Biochemist: The target is a bacterial dUTP diphosphatase: MSIARFTHVSQAQYAEAMAGREGFLPIAEIPMPKRATTGSAGYDFVSPLEVTIPAGETALIPTGIRAEMEQGWVLLLFPRSSFGFKYSLRLANTVGVIDSDYAFAKNEGHIMVKLRNPLSEPVTIGKGERFCQGVFLPYGTAEEDEVTAGRVGGFGSTDR

The starting minibinder is: SEERRRRRRRWRKAFEGFIKFLEDRIKGTKENADKMGLELAKEIVEEYKAILEAAKARAKIMLA

In silico complex, binder last:
Amino acid sequence: MSIARFTHVSQAQYAEAMAGREGFLPIAEIPMPKRATTGSAGYDFVSPLEVTIPAGETALIPTGIRAEMEQGWVLLLFPRSSFGFKYSLRLANTVGVIDSDYAFAKNEGHIMVKLRNPLSEPVTIGKGERFCQGVFLPYGTAEEDEVTAGRVGGFGSTDR
Amino acid sequence: SEERRRRRRRWRKAFEGFIKFLEDRIKGTKENADKMGLELAKEIVEEYKAILEAAKARAKIMLA
């Protein structure tokens, strides 16, 4: 049984996230994240646009994707594993954390990936290129946890 | 219960997959250290090692 489902965000949310940008895929053309093999843990996200990250800088890539998942699961995001320069790209927050209630945030749970280029030369992610992997993990709550409020906004970080 | 056992099997599979994912990334980073620079590779390996240790500790608690 699946614990999660990927969907597109609304056209309105996607357009807002892409404000000021050009040349990105129409939302309907963004493929859903999928694993490369049945034995892989990582779901590959594509970049909807070409992004060049200058040396030492960061860039934010809206994915057009949201994740609905069972309570008690999180989605952890990592840069895509590859040989060479792309191993050097890092998430600006170390690891992206998407929890189950993020899908109900005002931004519809739009998964956005912020990458930093620590190298001394630019790195380019191509339009439609797989650039980020998500891995689902179960989590528990602390004893006497009585949180009842829902989360609104943000990148799905739990440290806000 | 049978639901509890099914849940634990799903959790075990998820943690085993994630641990392997992290181990593969640590190995790949070490193997490419010359290309990316030794200091940067060391930093990346230490980040993945920290995550790996946290994942193992969490798995021990959740699968106990």

Structural biologist: Every structure and change in binding here is predicted, not measured.

Biochemist: Is binder arginine 25 to serine, in the first helix, predicted to at least match the starting design?

Structural biologist: No, it falls short. Arginine lies against the target's Ser81 and hydrogen-bonds to Gln133 and the Pro79 backbone. Serine only grazes Ser81, apparently too short to fill the site.

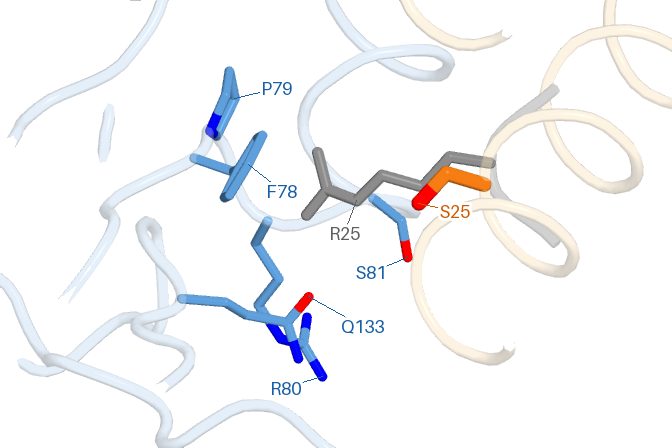
Arginine 25 to serine near target Pro79, Ser81 and Gln133, with the old side chain gray, the new orange and target residues blue. The close-ups each come from a single predicted structure, whose polar contacts are dashed; the text goes by what most predictions agree on, which may be fewer bonds.

Biochemist: How would you categorise glycine 28 to alanine, in the same helix?

Structural biologist: Affinity-neutral, as predicted. The added methyl meets the target's Phe85, but binder Glu43 and Ile44 lose contact with target Arg90, perhaps offsetting that. Glycine stays.

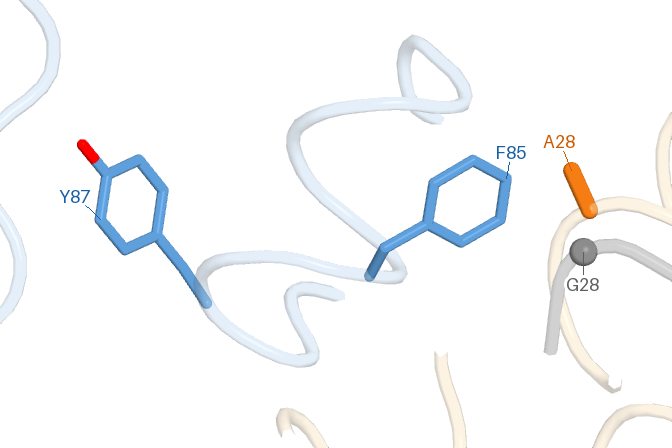
Glycine 28 to alanine, with target Phe85 and Tyr87.

Biochemist: Any penalty from alanine 14 to isoleucine with arginine 25 to glutamine, both first-helix replacements?

Structural biologist: Yes, a predicted penalty. Isoleucine adds target Leu137 to alanine's Trp73 contact, but glutamine keeps only Ser81, without arginine's hydrogen bonds. Binder Arg10 also loses its salt bridge to target Glu70. Neither replacement can be blamed alone.

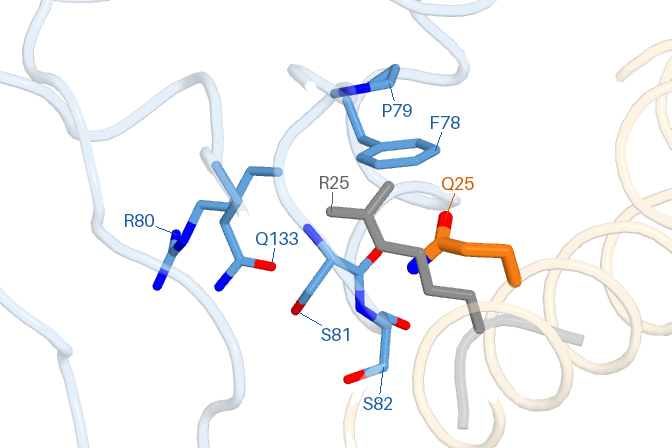
Arginine 25 to glutamine, with target Pro79, Ser81 and Gln133.

Biochemist: Does phenylalanine 18 to tyrosine, midway along that helix, hold up?

Structural biologist: Yes, it roughly matches the start in predicted binding. Either ring covers the target's hydrophobic strand residues Leu76, Phe78, Val135 and Leu137, and the hydroxyl seems to add nothing. Phenylalanine stays.

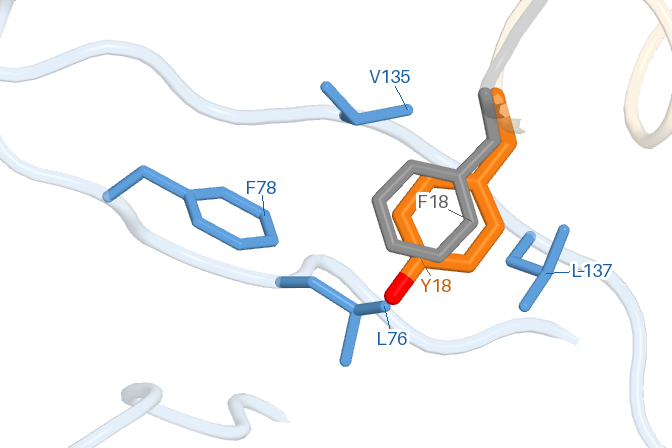
Phenylalanine 18 to tyrosine, with target Leu76, Phe78, Val135 and Leu137.

Biochemist: Where would you class leucine 22 to methionine, a turn further on?

Structural biologist: As affinity-enhancing in the prediction. Leucine only brushes the target's Phe78, whereas the longer, flexible methionine settles against it, as binder Arg25 now does too. Better coverage of that ring probably helps. This becomes the best design so far.

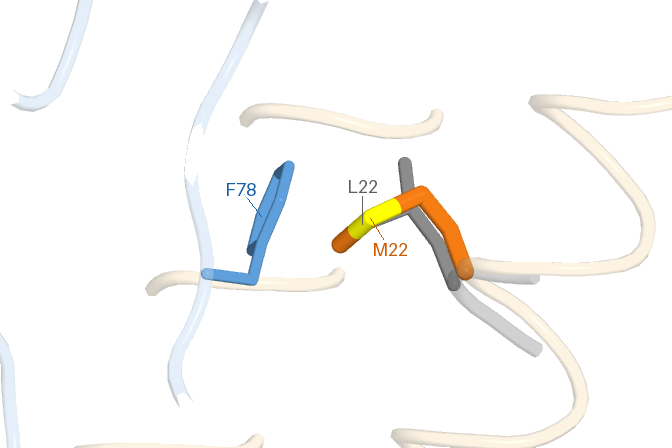
Leucine 22 to methionine, with target Phe78.

Biochemist: On that design, does phenylalanine 18 to asparagine cost anything?

Structural biologist: Yes, a large predicted penalty. Asparagine retains target Leu137 and hydrogen-bonds to the Phe136 backbone, but abandons Leu76, Phe78 and Val135. The binder shifts, making new contacts through its second helix. Those evidently cannot replace a ring on this greasy patch.

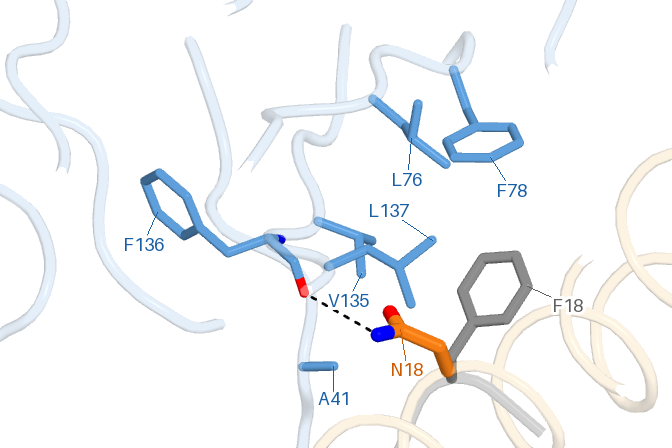
Phenylalanine 18 to asparagine, with target Phe78, Val135, Phe136 and Leu137.

Biochemist: Does methionine 36 to serine, at the first helix's end, measure up to the best design so far?

Structural biologist: Yes, it is predicted about level. Methionine's contact with target Phe85 disappears, while binder Ile51 picks up target Val95, possibly compensating. Methionine stays.

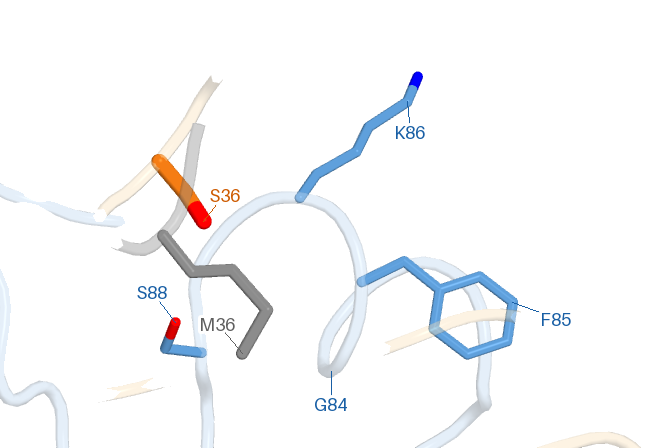
Methionine 36 to serine, with target Phe85 and Ser88.

Biochemist: Which category fits asparagine 32 to serine, a turn earlier?

Structural biologist: Affinity-reducing, by prediction. Serine keeps asparagine's contact with target Phe85 and adds a hydrogen bond to its backbone. The binder shifts, bringing its Thr29 onto Phe85 and Ile44 onto target Ser88. These gains don't explain the decline.

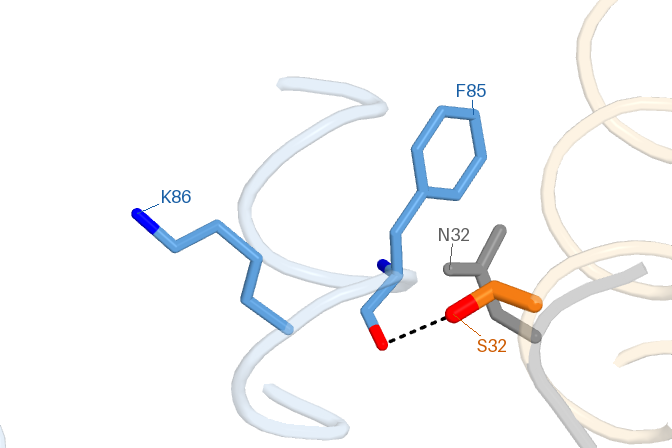
Asparagine 32 to serine, with target Phe85 and Lys86.

Biochemist: Any penalty from threonine 29 to proline, within the first helix?

Structural biologist: Yes, one is predicted. Both residues only skim the target's Phe85. Proline lacks the backbone hydrogen needed for helical bonding, so it may strain the helix.

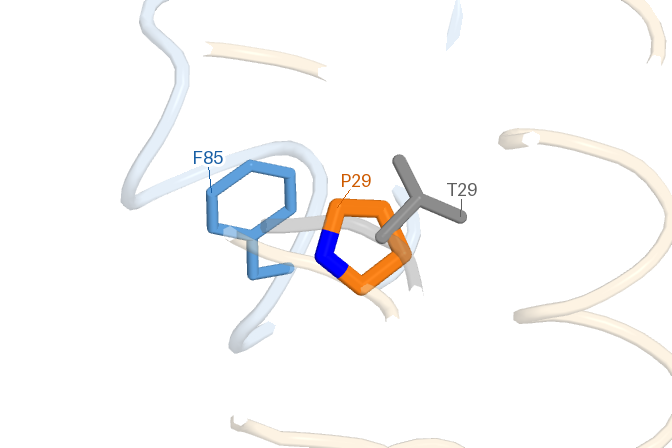
Threonine 29 to proline, with target Phe85.

Biochemist: Does arginine 58 to tyrosine, in the second helix, clear the bar?

Structural biologist: Yes, but it is only a predicted tie. Arginine grazes the target's Tyr139 and Gly140; tyrosine rests on Tyr139 and hydrogen-bonds to the Gly140 backbone. Closer contact with this loop seems worth little, and arginine stays.

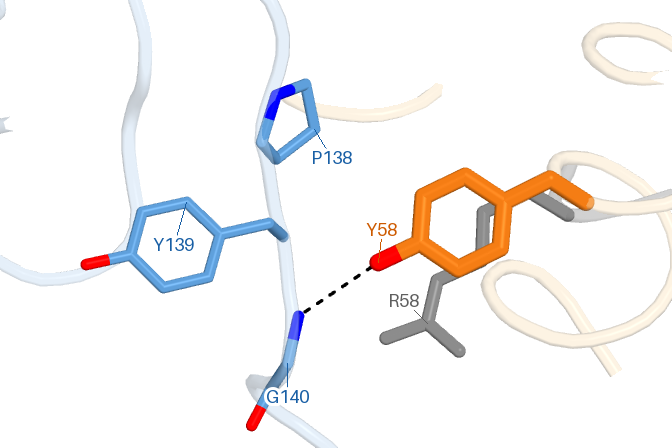
Arginine 58 to tyrosine, with target Tyr139 and Gly140.

Biochemist: How would you categorise arginine 25 to leucine with lysine 35 to valine, both in the first helix?

Structural biologist: The pair is predicted to enhance affinity and becomes the best design so far. Leucine gives up arginine's hydrogen bonds but still lies against target Phe78 and Ser81. Valine brushes target Phe85, where lysine had no steady partner. Binder Asn32 gains a hydrogen bond to the target's Gly84 backbone, and binder Met36 meets Ser88. Hydrophobic fit may outweigh the lost bonds, but the credit can't be divided.

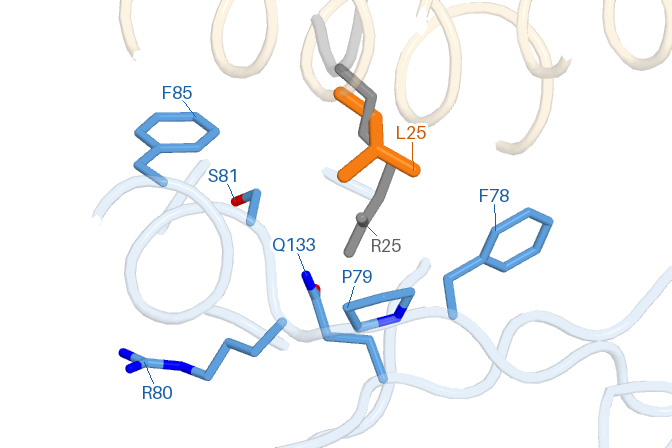
Arginine 25 to leucine, with target Phe78, Pro79, Ser81 and Gln133.

Biochemist: Is there a cost to arginine 6 to isoleucine, near the binder's amino terminus?

Structural biologist: None predicted, and no bonus either. Neither residue steadily touches the target, and binder Ala14 losing target Pro138 appears to matter little. Arginine stays.

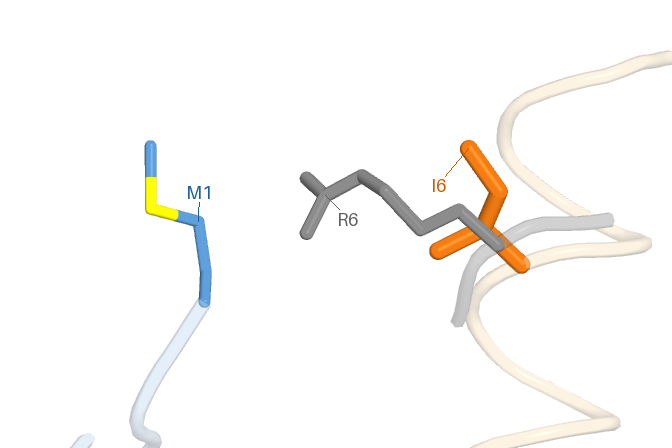
Arginine 6 to isoleucine, with target Met1.

Biochemist: Does glutamate 47 to tyrosine, in the second helix, keep pace with the best design so far?

Structural biologist: No, predicted binding falls far short. Glutamate forms a salt bridge with the target's Arg90; tyrosine lies against it but offers no countercharge, the likely problem. Binder Met62 also loses target Pro138, though binder Asn32 nestles against Gly84.

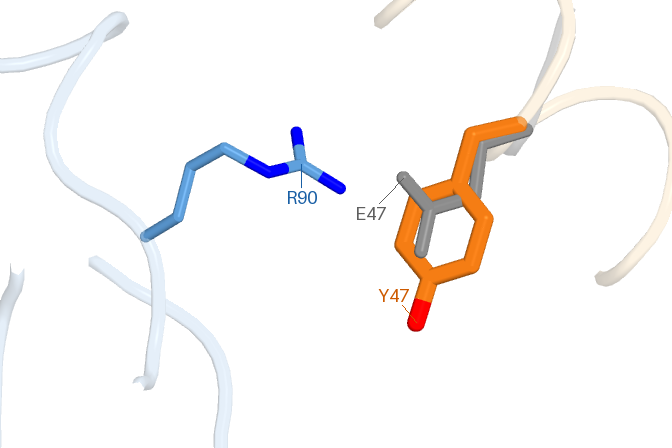
Glutamate 47 to tyrosine, with target Arg90.

Biochemist: And the category for aspartate 34 to proline, late in the first helix?

Structural biologist: Affinity-enhancing, as modelled, making this the best design so far. Neither residue has a steady target contact, but binder Asn32 and Val35 now reach target Phe83. Proline may shape the helix end so that its neighbours fit that loop.

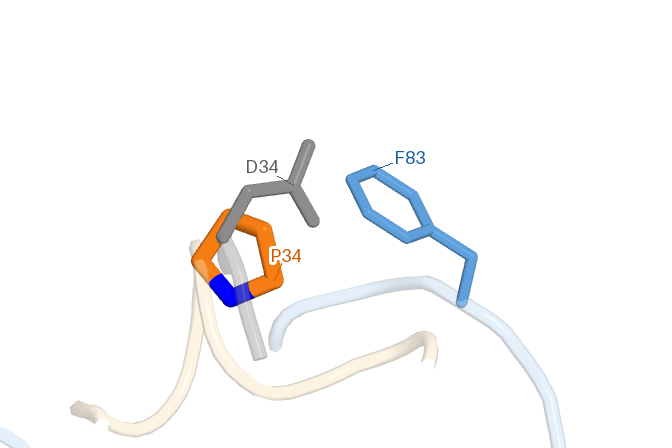
Aspartate 34 to proline, with target Phe83.

Biochemist: Any penalty from leucine 25 to tryptophan?

Structural biologist: Yes, a heavy one in the prediction. Tryptophan keeps target Ser81 but trades Phe78 for Pro79, Gly84 and Phe85. Binder Asn32 and Met36 gain Phe85, yet Asn32 loses Phe83 and its Gly84 hydrogen bond, and binder Phe21 loses target Gly42. The bulky ring probably disrupts the surrounding fit.

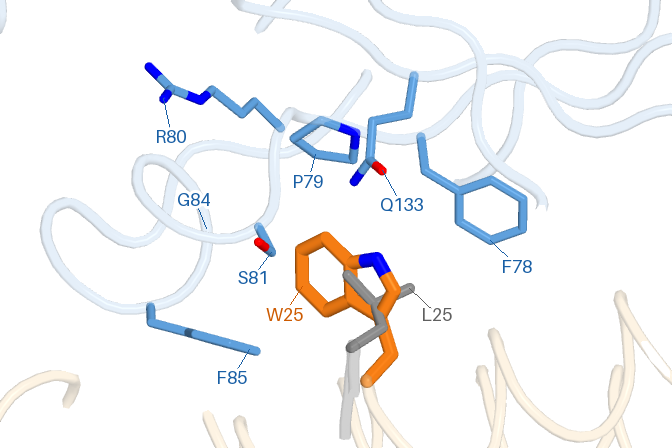
Leucine 25 to tryptophan, with target Phe78, Pro79, Ser81 and Phe85.

Biochemist: Does leucine 25 to phenylalanine meet the standard of the best design so far?

Structural biologist: No, its predicted binding is far weaker. It keeps target Phe78 and Ser81 and adds Pro79, while binder Val35 loses target Phe83. Contacts hardly explain so large a drop, but alongside tryptophan it suggests this site resists rigid rings.

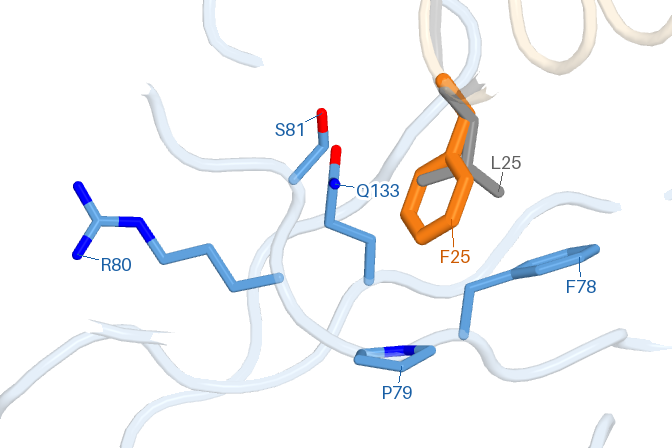
Leucine 25 to phenylalanine, with target Phe78, Pro79 and Ser81.

Biochemist: How do you class arginine 7 to methionine with methionine 36 to leucine, at opposite ends of the first helix?

Structural biologist: Affinity-reducing, in the prediction. Position 7 has no steady target contact either way, leucine keeps methionine's contact with target Ser88, and binder Tyr48 gains a hydrogen bond to target Arg90. The contacts offer no clear cause.

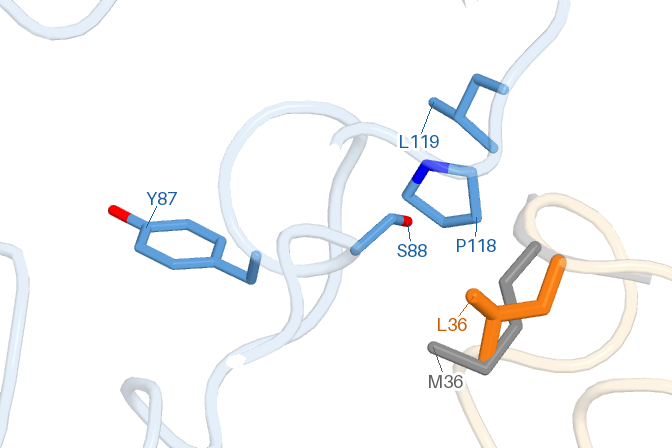
Methionine 36 to leucine, with target Ser88 and Pro118.

Biochemist: Which design is best overall?

Structural biologist: The one carrying leucine 22 to methionine, arginine 25 to leucine, aspartate 34 to proline and lysine 35 to valine. It is predicted to bind far better than the start, with a confidently modelled interface: SEERRRRRRRWRKAFEGFIKFMEDLIKGTKENAPVMGLELAKEIVEEYKAILEAAKARAKIMLA

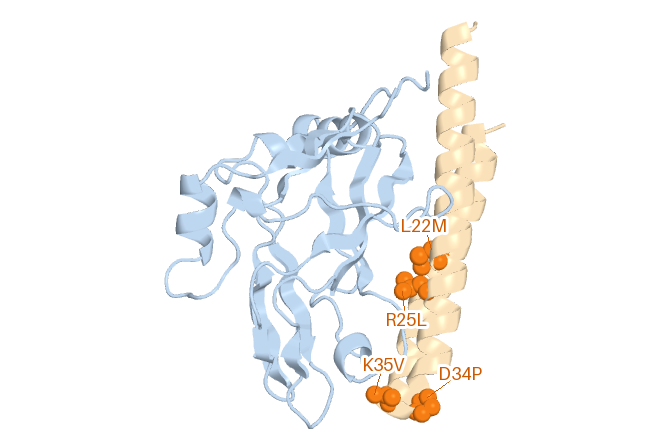
The final complex, with the target pale blue, the binder pale orange and side chains differing from the start as orange spheres.

Biochemist: What does this target want from a binder?

Structural biologist: The predictions favor a hydrophobic helical face over its strands. Binder Trp11, Ala14 and Phe15 cover the area around target Trp73, Leu137 and Pro138. Position 18 needs a ring, phenylalanine or tyrosine, while Phe21, Met22, Leu25 and Tyr48 join it around target Phe78. Position 25 suits leucine, at least alongside Val35, or arginine with its hydrogen bonds.

At the target loop around Phe83 and Gly84, they favor binder Asn32 and Val35, apparently positioned by Pro34. Binder Glu47 should keep its negative charge opposite target Arg90, and binder Arg10 pairs with target Glu70.

They disfavor asparagine at 18, serine or bulky rings at 25, proline at 29, serine at 32 and tyrosine at 47. Extra contacts alone are no guarantee of better predicted binding.